Mutating a minibinder against Niabella serine O-acetyltransferase

The target was serine O-acetyltransferase from Niabella, possibly a single domain of it.

Target sequence: MSSKNFIKLLLQNNAKLGNLPDKDLAHQFIDDIFQFLFIPKTGVNQKESDLEKGFYSLQSHLATLIYDVVNDGAKSQQAVEVFFAALPDIYATLQDDAAAFVANDPAALNVSQILQTYPGFYAIAVYRISNQLRKQGIRGLPRLFAEYAHSKTGIDIHPYATIGKNFL

Starting binder sequence: SILDRLSREELARLAYKSFKILYRLFKETGDPDVEDAYFRFPETLMADGSPLGAIEIFLESQQ

Co-folded model of the target and the binder:
């Protein structure tokens, strides 16, 4: 097969794949939302306006990812609204998870150490984010997020798993 | 302009494609025009509900 014919075959096959989530953009969303929730920027005084800007950026980011899966602008916007309406409860649950890590692990120094360094906490955070999208019926993204967390932590928590409050 | 003839769904698609480019430029460069657009684009798209306005913000940043 000539290189020109191989390139044409790739172009034809790529056109047939449809809309798939951008893996790099999905990984970046996970890192961005985790940082937004738990890792304040060092050496910078955060203002309410800075957090509001970050919040809208996360919304656009997730809407873009969901659009790649659903191929419908209205459905993507609705899914983002549902996700971010649930985010305060997800955040509260994750704060309880972090406190449970401190209470149940004699090697843990404090909550800040859990938030910044504990791969178990990161894995649970990604699970709860992924599980929310799974409950909304969003395909593809929950698995991509879980696989990213697994690659970073060595911990594999399936997005469909049922994990209650205070996992530990 | 061509943008005036696009359907709501076509504008949404272009807005989401524009966001992908804008996000990457924001992460990879220190360009002040890109940074300004990156922080204006999402509010226009998500809060104001204006994919056309968001696309215009992106195009302005590319001049």
């Amino acid at each position: 097969m000539s290189s020109k014919n191989f390139i044409k075959l790739l172009l034809q096959n790529n056109a047939k794949l449809g809309n798939l989530p951008d893996k790099d953009l999905a990984h970046q969303f996970i890192d961005d939302i985790f940082q937004f929730l738990f890792i304040p920027k060092t050496g910078v005084n955060q203002k309410e306006s800075d957090l509001e800007k970050g919040f809208y950026s996360l919304q656009s980011h997730l809407a873009t990812l969901i659009y790649d899966v659903v191929n419908d602008g209205a459905k993507s916007q609705q899914a983002v609204e549902v996700f971010f309406a649930a985010l305060p409860d997800i955040y509260a649950t994750l704060q309880d998870d972090a406190a449970a890590f401190v209470a149940n692990d004699p090697a843990a120094l404090n909550v800040s150490q859990i938030l910044q360094t504990y791969p178990g906490f990161y894995a649970i955070a990604v699970y709860r984010i992924s599980n929310q999208l799974r409950k909304q019926g969003i395909r593809g993204l929950p698995r991509l997020f879980a696989e990213y967390a697994h690659s970073k932590t060595g911990i594999d928590i399936h997005p469909y798993a049922t994990i209650g409050k205070n996992f530990l | 302009s061509i943008l005036d003839r696009l359907s709501r769904e076509e504008l949404a698609r272009l807005a989401y494609k524009s966001f992908k480019i804008l996000y990457r430029l924001f992460k990879e460069t220190g360009d002040p025009d890109v940074e300004d657009a990156y922080f204006r684009f999402p509010e226009t798209l998500m809060a104001d509900g204006s994919p056309l306005g968001a696309i215009e913000i992106f195009l302005e940043s590319q001049q």

All structures and effects on binding here are computed, not measured, and reflect how a structure prediction model rated each interface.

Round 1 changed the binder's Arg13 to Phe and Glu43 to Leu. Arg13, in the first helix, lay against the target's Tyr67 and hydrogen-bonded to its Asn71, while Glu43, in the second, rested on the target's Tyr56. The calculation strongly disfavored the pair, so the starting sequence remained the working design. The binder could not be placed reliably, and either loss of a charged side chain might have been responsible.

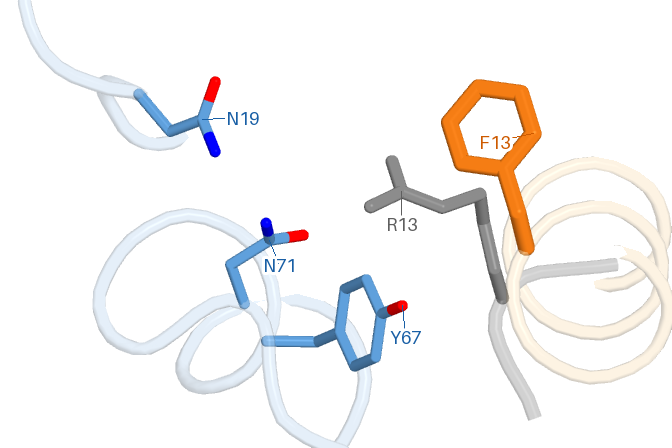
Arg13 to Phe beside the target's Tyr67 and Asn71, with the old side chain gray, the new one orange and target residues blue. Only one of the repeated predictions is pictured each time, with dashes for its possible hydrogen bonds; a bond that most other predictions lack is treated as absent in the text.

Round 2 mutated Glu43 to Tyr, again at the contact with the target's Tyr56. This was far inferior by the score. The ring reached Tyr56, Gln59 and Ser60 on the target, with a backbone hydrogen bond to Ser60, but the binder's distant Glu9 lost touch with the target's Asp72 and Gly73. The extra bulk may have shifted the whole binder.

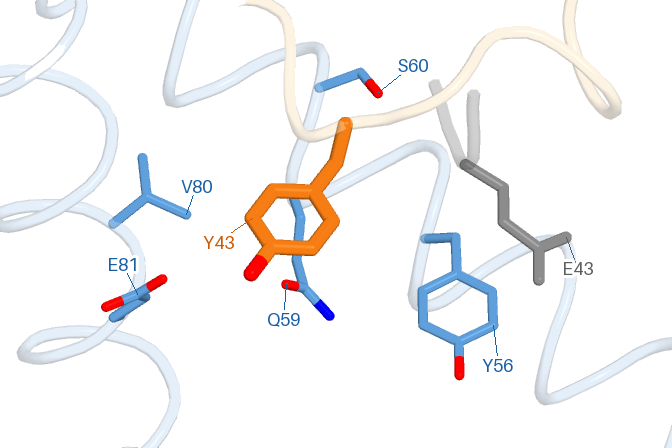
Glu43 to Tyr near the target's Tyr56, Gln59 and Ser60, with the old binder laid onto the new pose.

Round 3 took Lys27 to His, where the first helix formed a salt bridge with the target's Asp32. The calculation came down heavily against it and gave no dependable arrangement. Histidine is shorter and mostly neutral, so it probably could not sustain the ion pair.

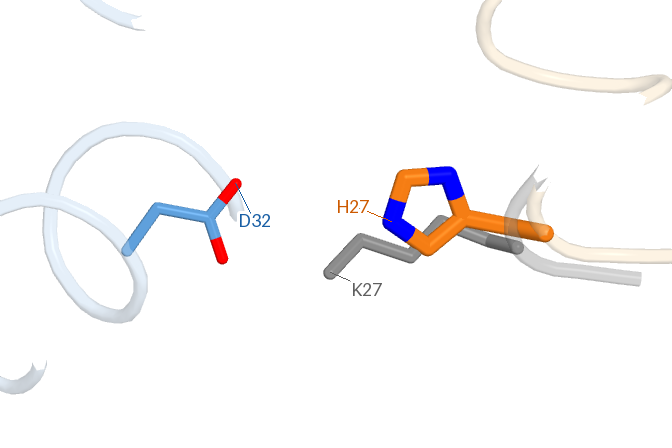
Lys27 to His with the target's Asp32.

Round 4 combined Tyr16 to Phe with Met46 to Lys. Tyr16 covered the target's Ala63, Thr64 and Tyr67, and Met46 lay across its Gln59, Ser60, Ala63 and Val80. The result was inferior by the score. Phe16 kept the same neighbors, whereas Lys46 touched only the target's Tyr56, which the binder's Glu43 and Ala47 no longer reached. A charge on that partly nonpolar patch seemed the likelier problem.

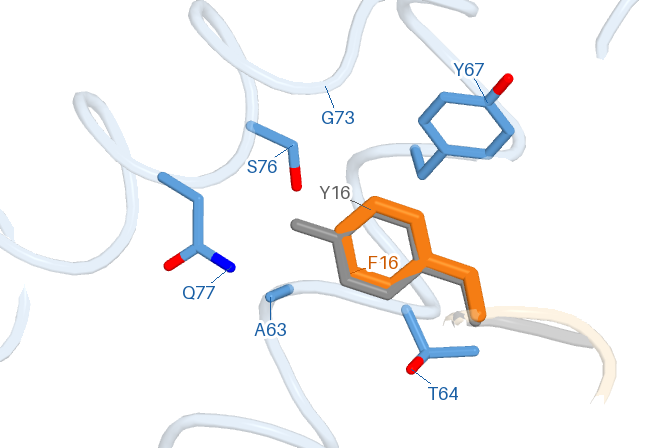
Tyr16 to Phe beside the target's Ala63, Thr64 and Tyr67.

In round 5, Phe19 to His altered a ring seated on the target's Ser60, His61 and Thr64. It was strongly disfavored, and the binder's position became uncertain. A smaller, polar ring was presumably a poor substitute in the middle of the interface.

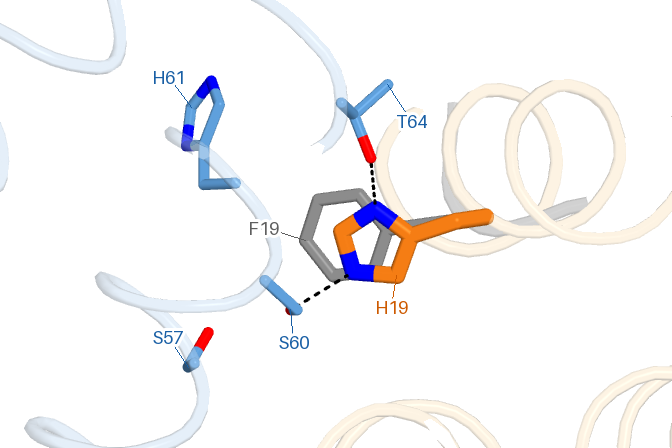
Phe19 to His with the target's Ser60, His61 and Thr64.

Round 6 shortened the side chain on the target's Tyr56 through Glu43 to Asp. By the score this was far inferior, with no trustworthy complex to inspect. Charge alone was apparently insufficient. Glutamate's reach may matter, as may its greater tendency to form a helix.

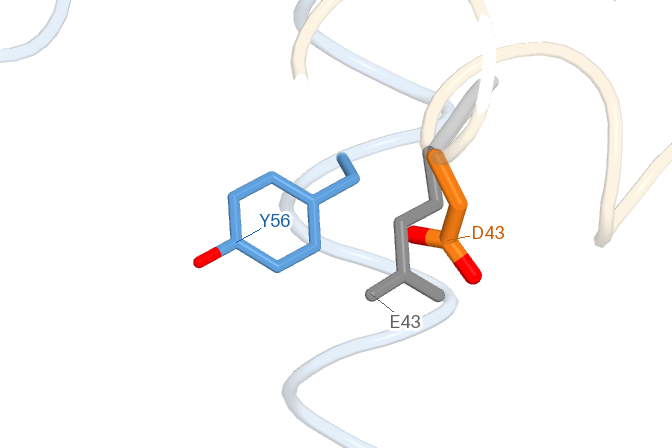
Glu43 to Asp next to the target's Tyr56.

Round 7 swapped charges with Glu9 to Arg and Arg13 to Glu. Glu9 hydrogen-bonded to the target's Tyr67 and Gly73 backbone and sat against its like-charged Asp72, while Arg13 met its Tyr67 and Asn71. The calculation disfavored the swap by a wide margin and could not settle on a placement. Any relief of repulsion may have been outweighed by disrupting those hydrogen bonds.

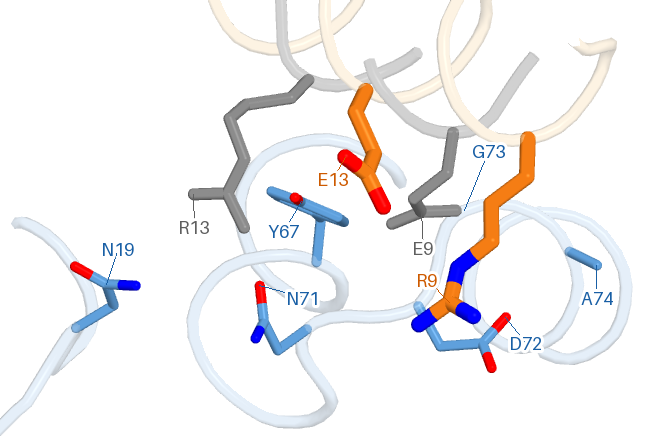
Glu9 to Arg and Arg13 to Glu near the target's Tyr67, Asn71, Asp72 and Gly73.

Round 8 paired Phe19 to Arg, over the target's Ser60, His61 and Thr64, with Phe39 to Trp, a second-helix contact with its Lys53. This proved far inferior by the score, and the docking was unreliable. Burying a charge at position 19 was a plausible cause, though tryptophan's share was unknown.

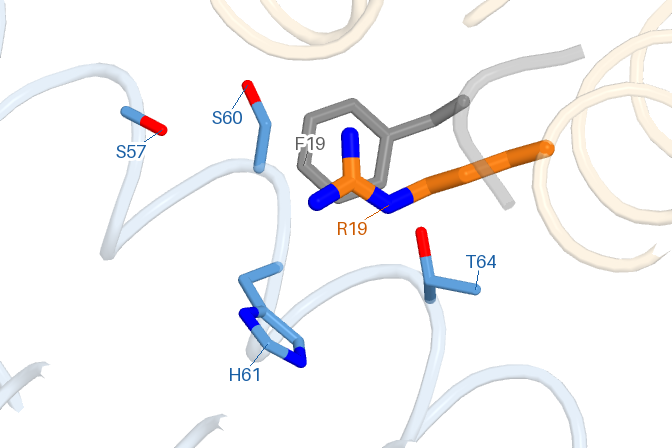
Phe19 to Arg with the target's Ser60, His61 and Thr64.

Round 9 introduced Ala12 to Ser and Lys27 to Arg in the first helix. Ala12 just grazed the target's Gly73, and Lys27 paired with its Asp32. The calculation favored this version, which became the working design. Ser12 remained marginal and Arg27 preserved the salt bridge. Arginine's forked tip suits a carboxylate, but the contacts did not show which mutation helped.

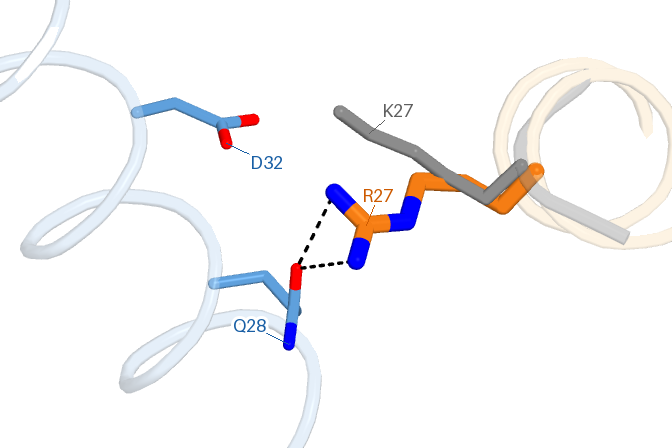
Lys27 to Arg with the target's Gln28 and Asp32.

Round 10 made Glu43 to Phe and Met46 to Ser. Glu43 leaned on the target's Tyr56, and Met46 spanned its Gln59, Ser60, Ala63 and Val80, with a backbone hydrogen bond to its Gln77. The pair was heavily disfavored. Both new residues only brushed the target, and the binder's Pro42 and Ala47 came away from the target's Ser60 and Tyr56, respectively. The second helix seemed to have lost its seating.

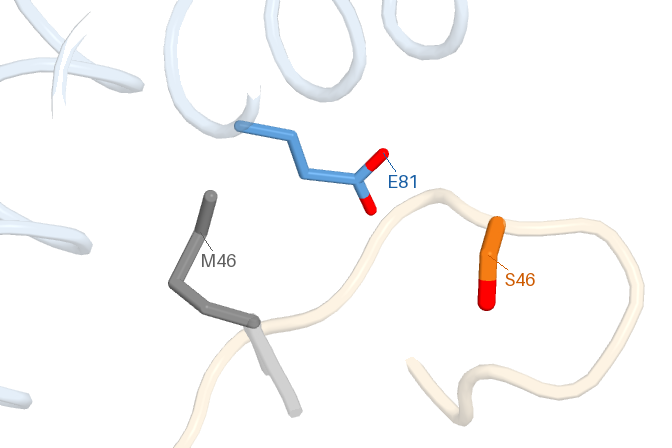
Met46 to Ser with the target's Glu81, the old binder laid onto the new pose.

Round 11 brought together Tyr16 to Phe, over the target's Ala63, Thr64 and Tyr67, and Phe39 to His, beside its Lys53. Superior by the score, this became the working design. Both rings kept their partners, so the contacts left the gain unexplained. The hydroxyl at position 16 appeared dispensable, strengthening the suspicion of Lys46 in round 4.

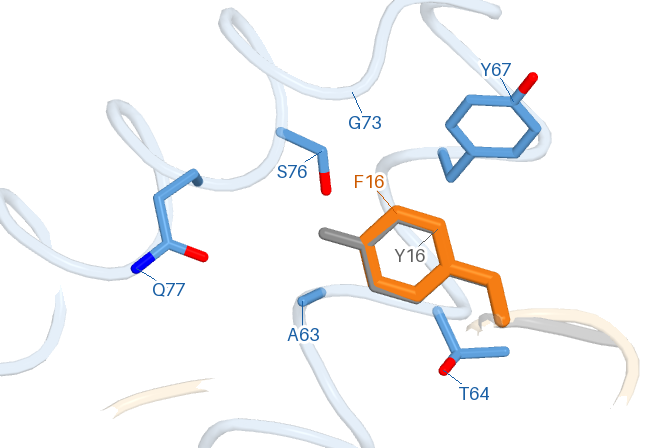
Tyr16 to Phe against the target's Ala63, Thr64 and Tyr67.

Round 12 mutated Pro42 to Asn, where the second helix met the target's Tyr56, Ser57 and Ser60. The calculation favored it, and it joined the working design. Asn42 retained those neighbors and hydrogen-bonded to Ser60. The binder's Tyr38 also gained a hydrogen bond to the target's Ser57, and Arg27 now touched the target's Gln28. A small amide likely suited this serine-lined surface, and removing proline may have relaxed the helix.

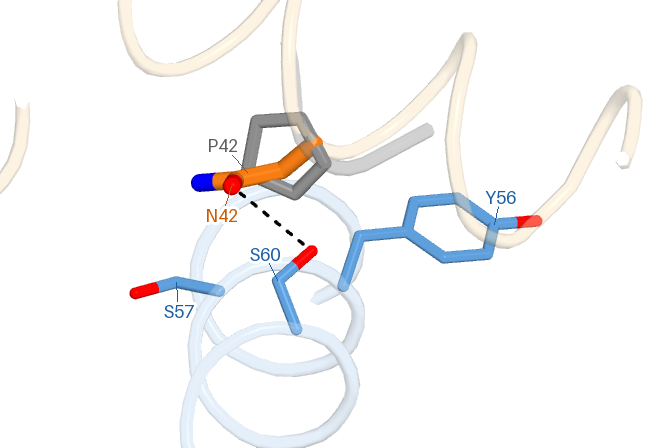
Pro42 to Asn among the target's Tyr56, Ser57 and Ser60.

Round 13 tried Ser12 to Asn and Tyr23 to Gln. Ser12 skimmed the target's Gly73, while Tyr23 lay against its Leu25, Gln28 and His61 and hydrogen-bonded to its Asp32. The score was essentially level, and neither mutation was kept. Asn12 met Gly73 more fully, Gln23 made just a hydrogen bond to Gln28, and the binder's Tyr38 lost its bond to the target's Ser57. Gains and losses may have cancelled.

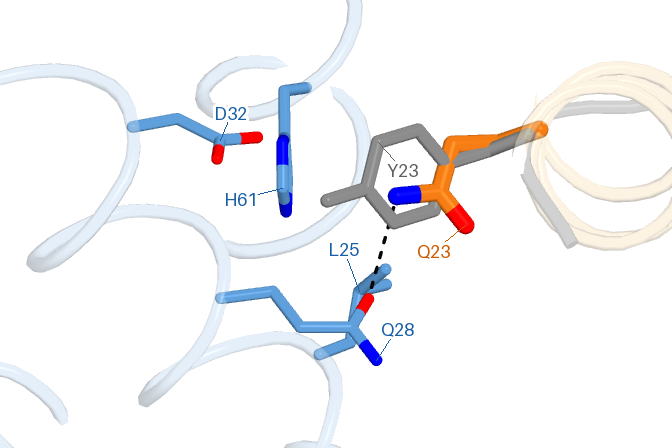
Tyr23 to Gln with the target's Leu25, Gln28, Asp32 and His61.

Round 14 joined Phe19 to Leu, on the target's Ser60, His61 and Thr64, with Tyr38 to Phe, where the tyrosine touched and hydrogen-bonded to its Ser57. The outcome was far inferior by the score, without a credible binding mode. Losing either the central ring or the hydroxyl could have been the cause.

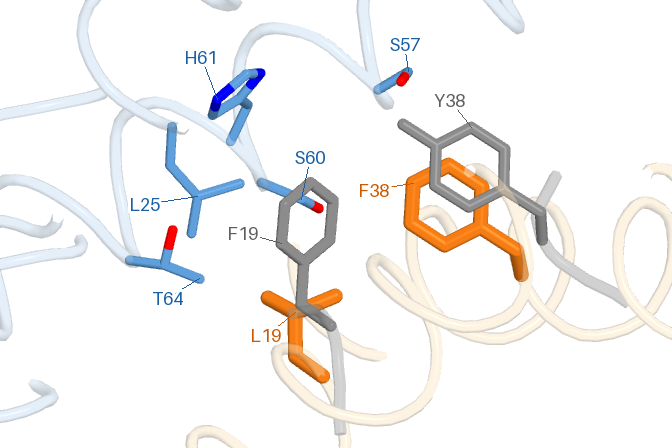
Phe19 to Leu and Tyr38 to Phe near the target's Ser57, Ser60, His61 and Thr64.

In round 15, Leu45 to Tyr enlarged a second-helix residue that scarcely reached the target's Ser60. The calculation was indifferent, and the working design stood. Tyr45 found no consistent partner, and the binder's Met46 slipped off the target's Ala63. Position 45 appeared peripheral.

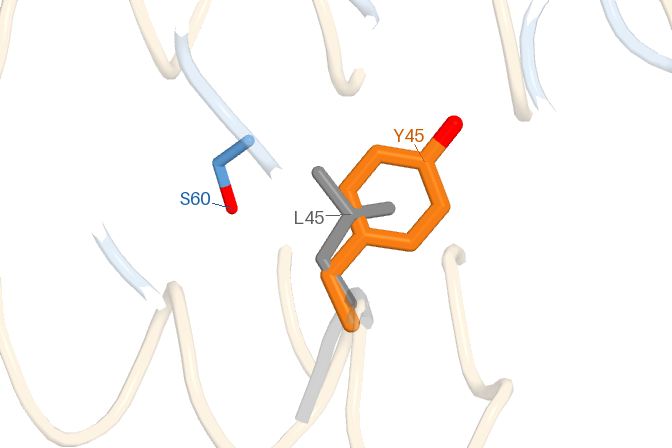
Leu45 to Tyr near the target's Ser60.

Round 16 combined Phe19 to Leu with Arg27 to Tyr. Phe19 covered the target's Ser60, His61 and Thr64, and Arg27 touched its Gln28 and paired with its Asp32. The calculation strongly disfavored the combination. Leu19 reached only Ser60, and Tyr27 offered Asp32 a neutral hydrogen bond. The binder's Tyr23 and Tyr38 lost their hydrogen bonds, although its His39 and Asn42 gained bonds to the target's Ser57. These probably could not repay thinner central packing and a missing salt bridge.

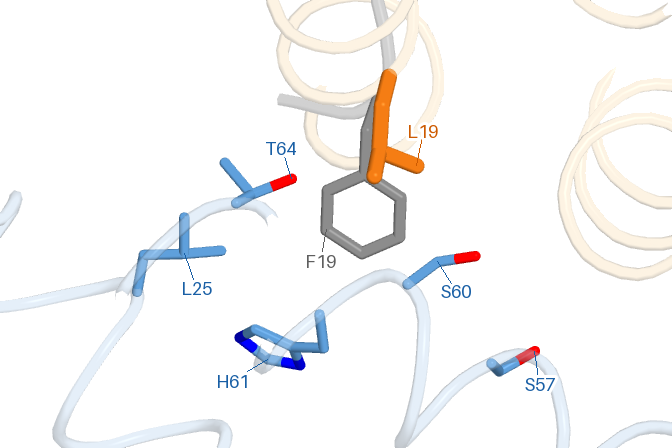
Phe19 to Leu with the target's Ser60, His61 and Thr64.

Round 17 changed Phe19 to Met and Asn42 to Gln. Both old residues touched the target's Ser60, with Phe19 extending to its His61 and Thr64, and Asn42 to its Tyr56 and Ser57. By the score this was far inferior, and no convincing complex emerged. Methionine may not replace a flat ring, and the longer amide may have overshot asparagine's hydrogen bond to Ser60.

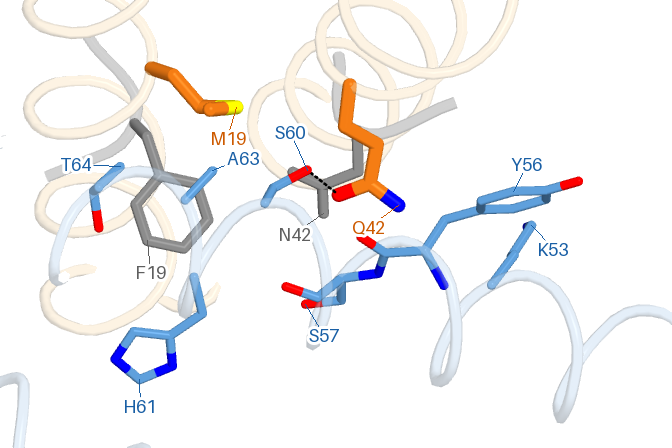
Phe19 to Met and Asn42 to Gln around the target's Tyr56, Ser57, Ser60, His61 and Thr64.

Round 18 took Ala47 to Leu, a second-helix contact with the target's Tyr56. The score hardly moved, so alanine stayed. Leucine touched the same ring, suggesting room for bulk but little use for it.

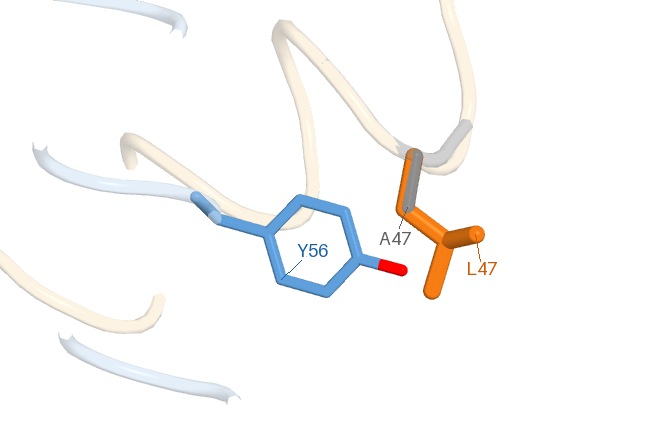
Ala47 to Leu beside the target's Tyr56.

Round 19 made Arg13 to Ile and Lys20 to Phe. Arg13 now touched only the target's Tyr67, while Lys20, also in the first helix, lay along its Leu25 and Thr64 and formed a salt bridge with its Asp68. The calculation disfavored the pair. Ile13 kept Tyr67, but Phe20 met the target's Asp22 and Leu25, abandoning Thr64 and Asp68. The binder's Asn42 and Met46 also lost packing against the target's Ser60 and Ala63, respectively. The broken salt bridge was a likely contributor.

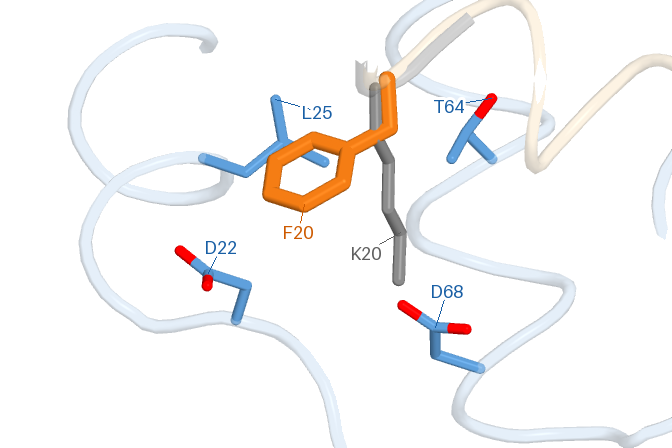
Lys20 to Phe with the target's Asp22, Leu25, Thr64 and Asp68.

The best design was therefore the one from round 12, carrying Ala12 to Ser, Tyr16 to Phe, Lys27 to Arg, Phe39 to His and Pro42 to Asn. It was far superior to the start by the score, with a confidently predicted interface.

Final binder sequence: SILDRLSREELSRLAFKSFKILYRLFRETGDPDVEDAYHRFNETLMADGSPLGAIEIFLESQQ

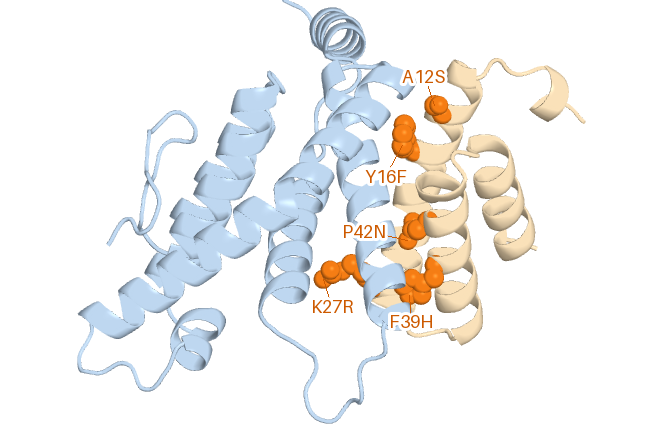
The whole final complex, with the target pale blue, the binder pale orange and side chains that differ from the start as orange spheres.

Along the binder's first helix, the predictions favor Phe19 over the target's Ser60, His61 and Thr64, with another aromatic ring at position 16 against its Ala63, Thr64 and Tyr67. Every design replacing Phe19 fared badly, though only histidine was tried alone. Long positive side chains at binder positions 20 and 27 suit the target's Asp68 and Asp32, and Glu9 and Arg13 are best left unswapped near its Tyr67.

Along the second helix, the predictions favor Asn42 and Tyr38 hydrogen-bonding to the target's Ser60 and Ser57, Glu43 on its Tyr56, and Met46 reaching its Ala63 and Val80. They argue against shortening Glu43 or making it hydrophobic or aromatic, and against charged or small polar residues at 46. Extra bulk at binder positions 45 and 47 brought no predicted gain.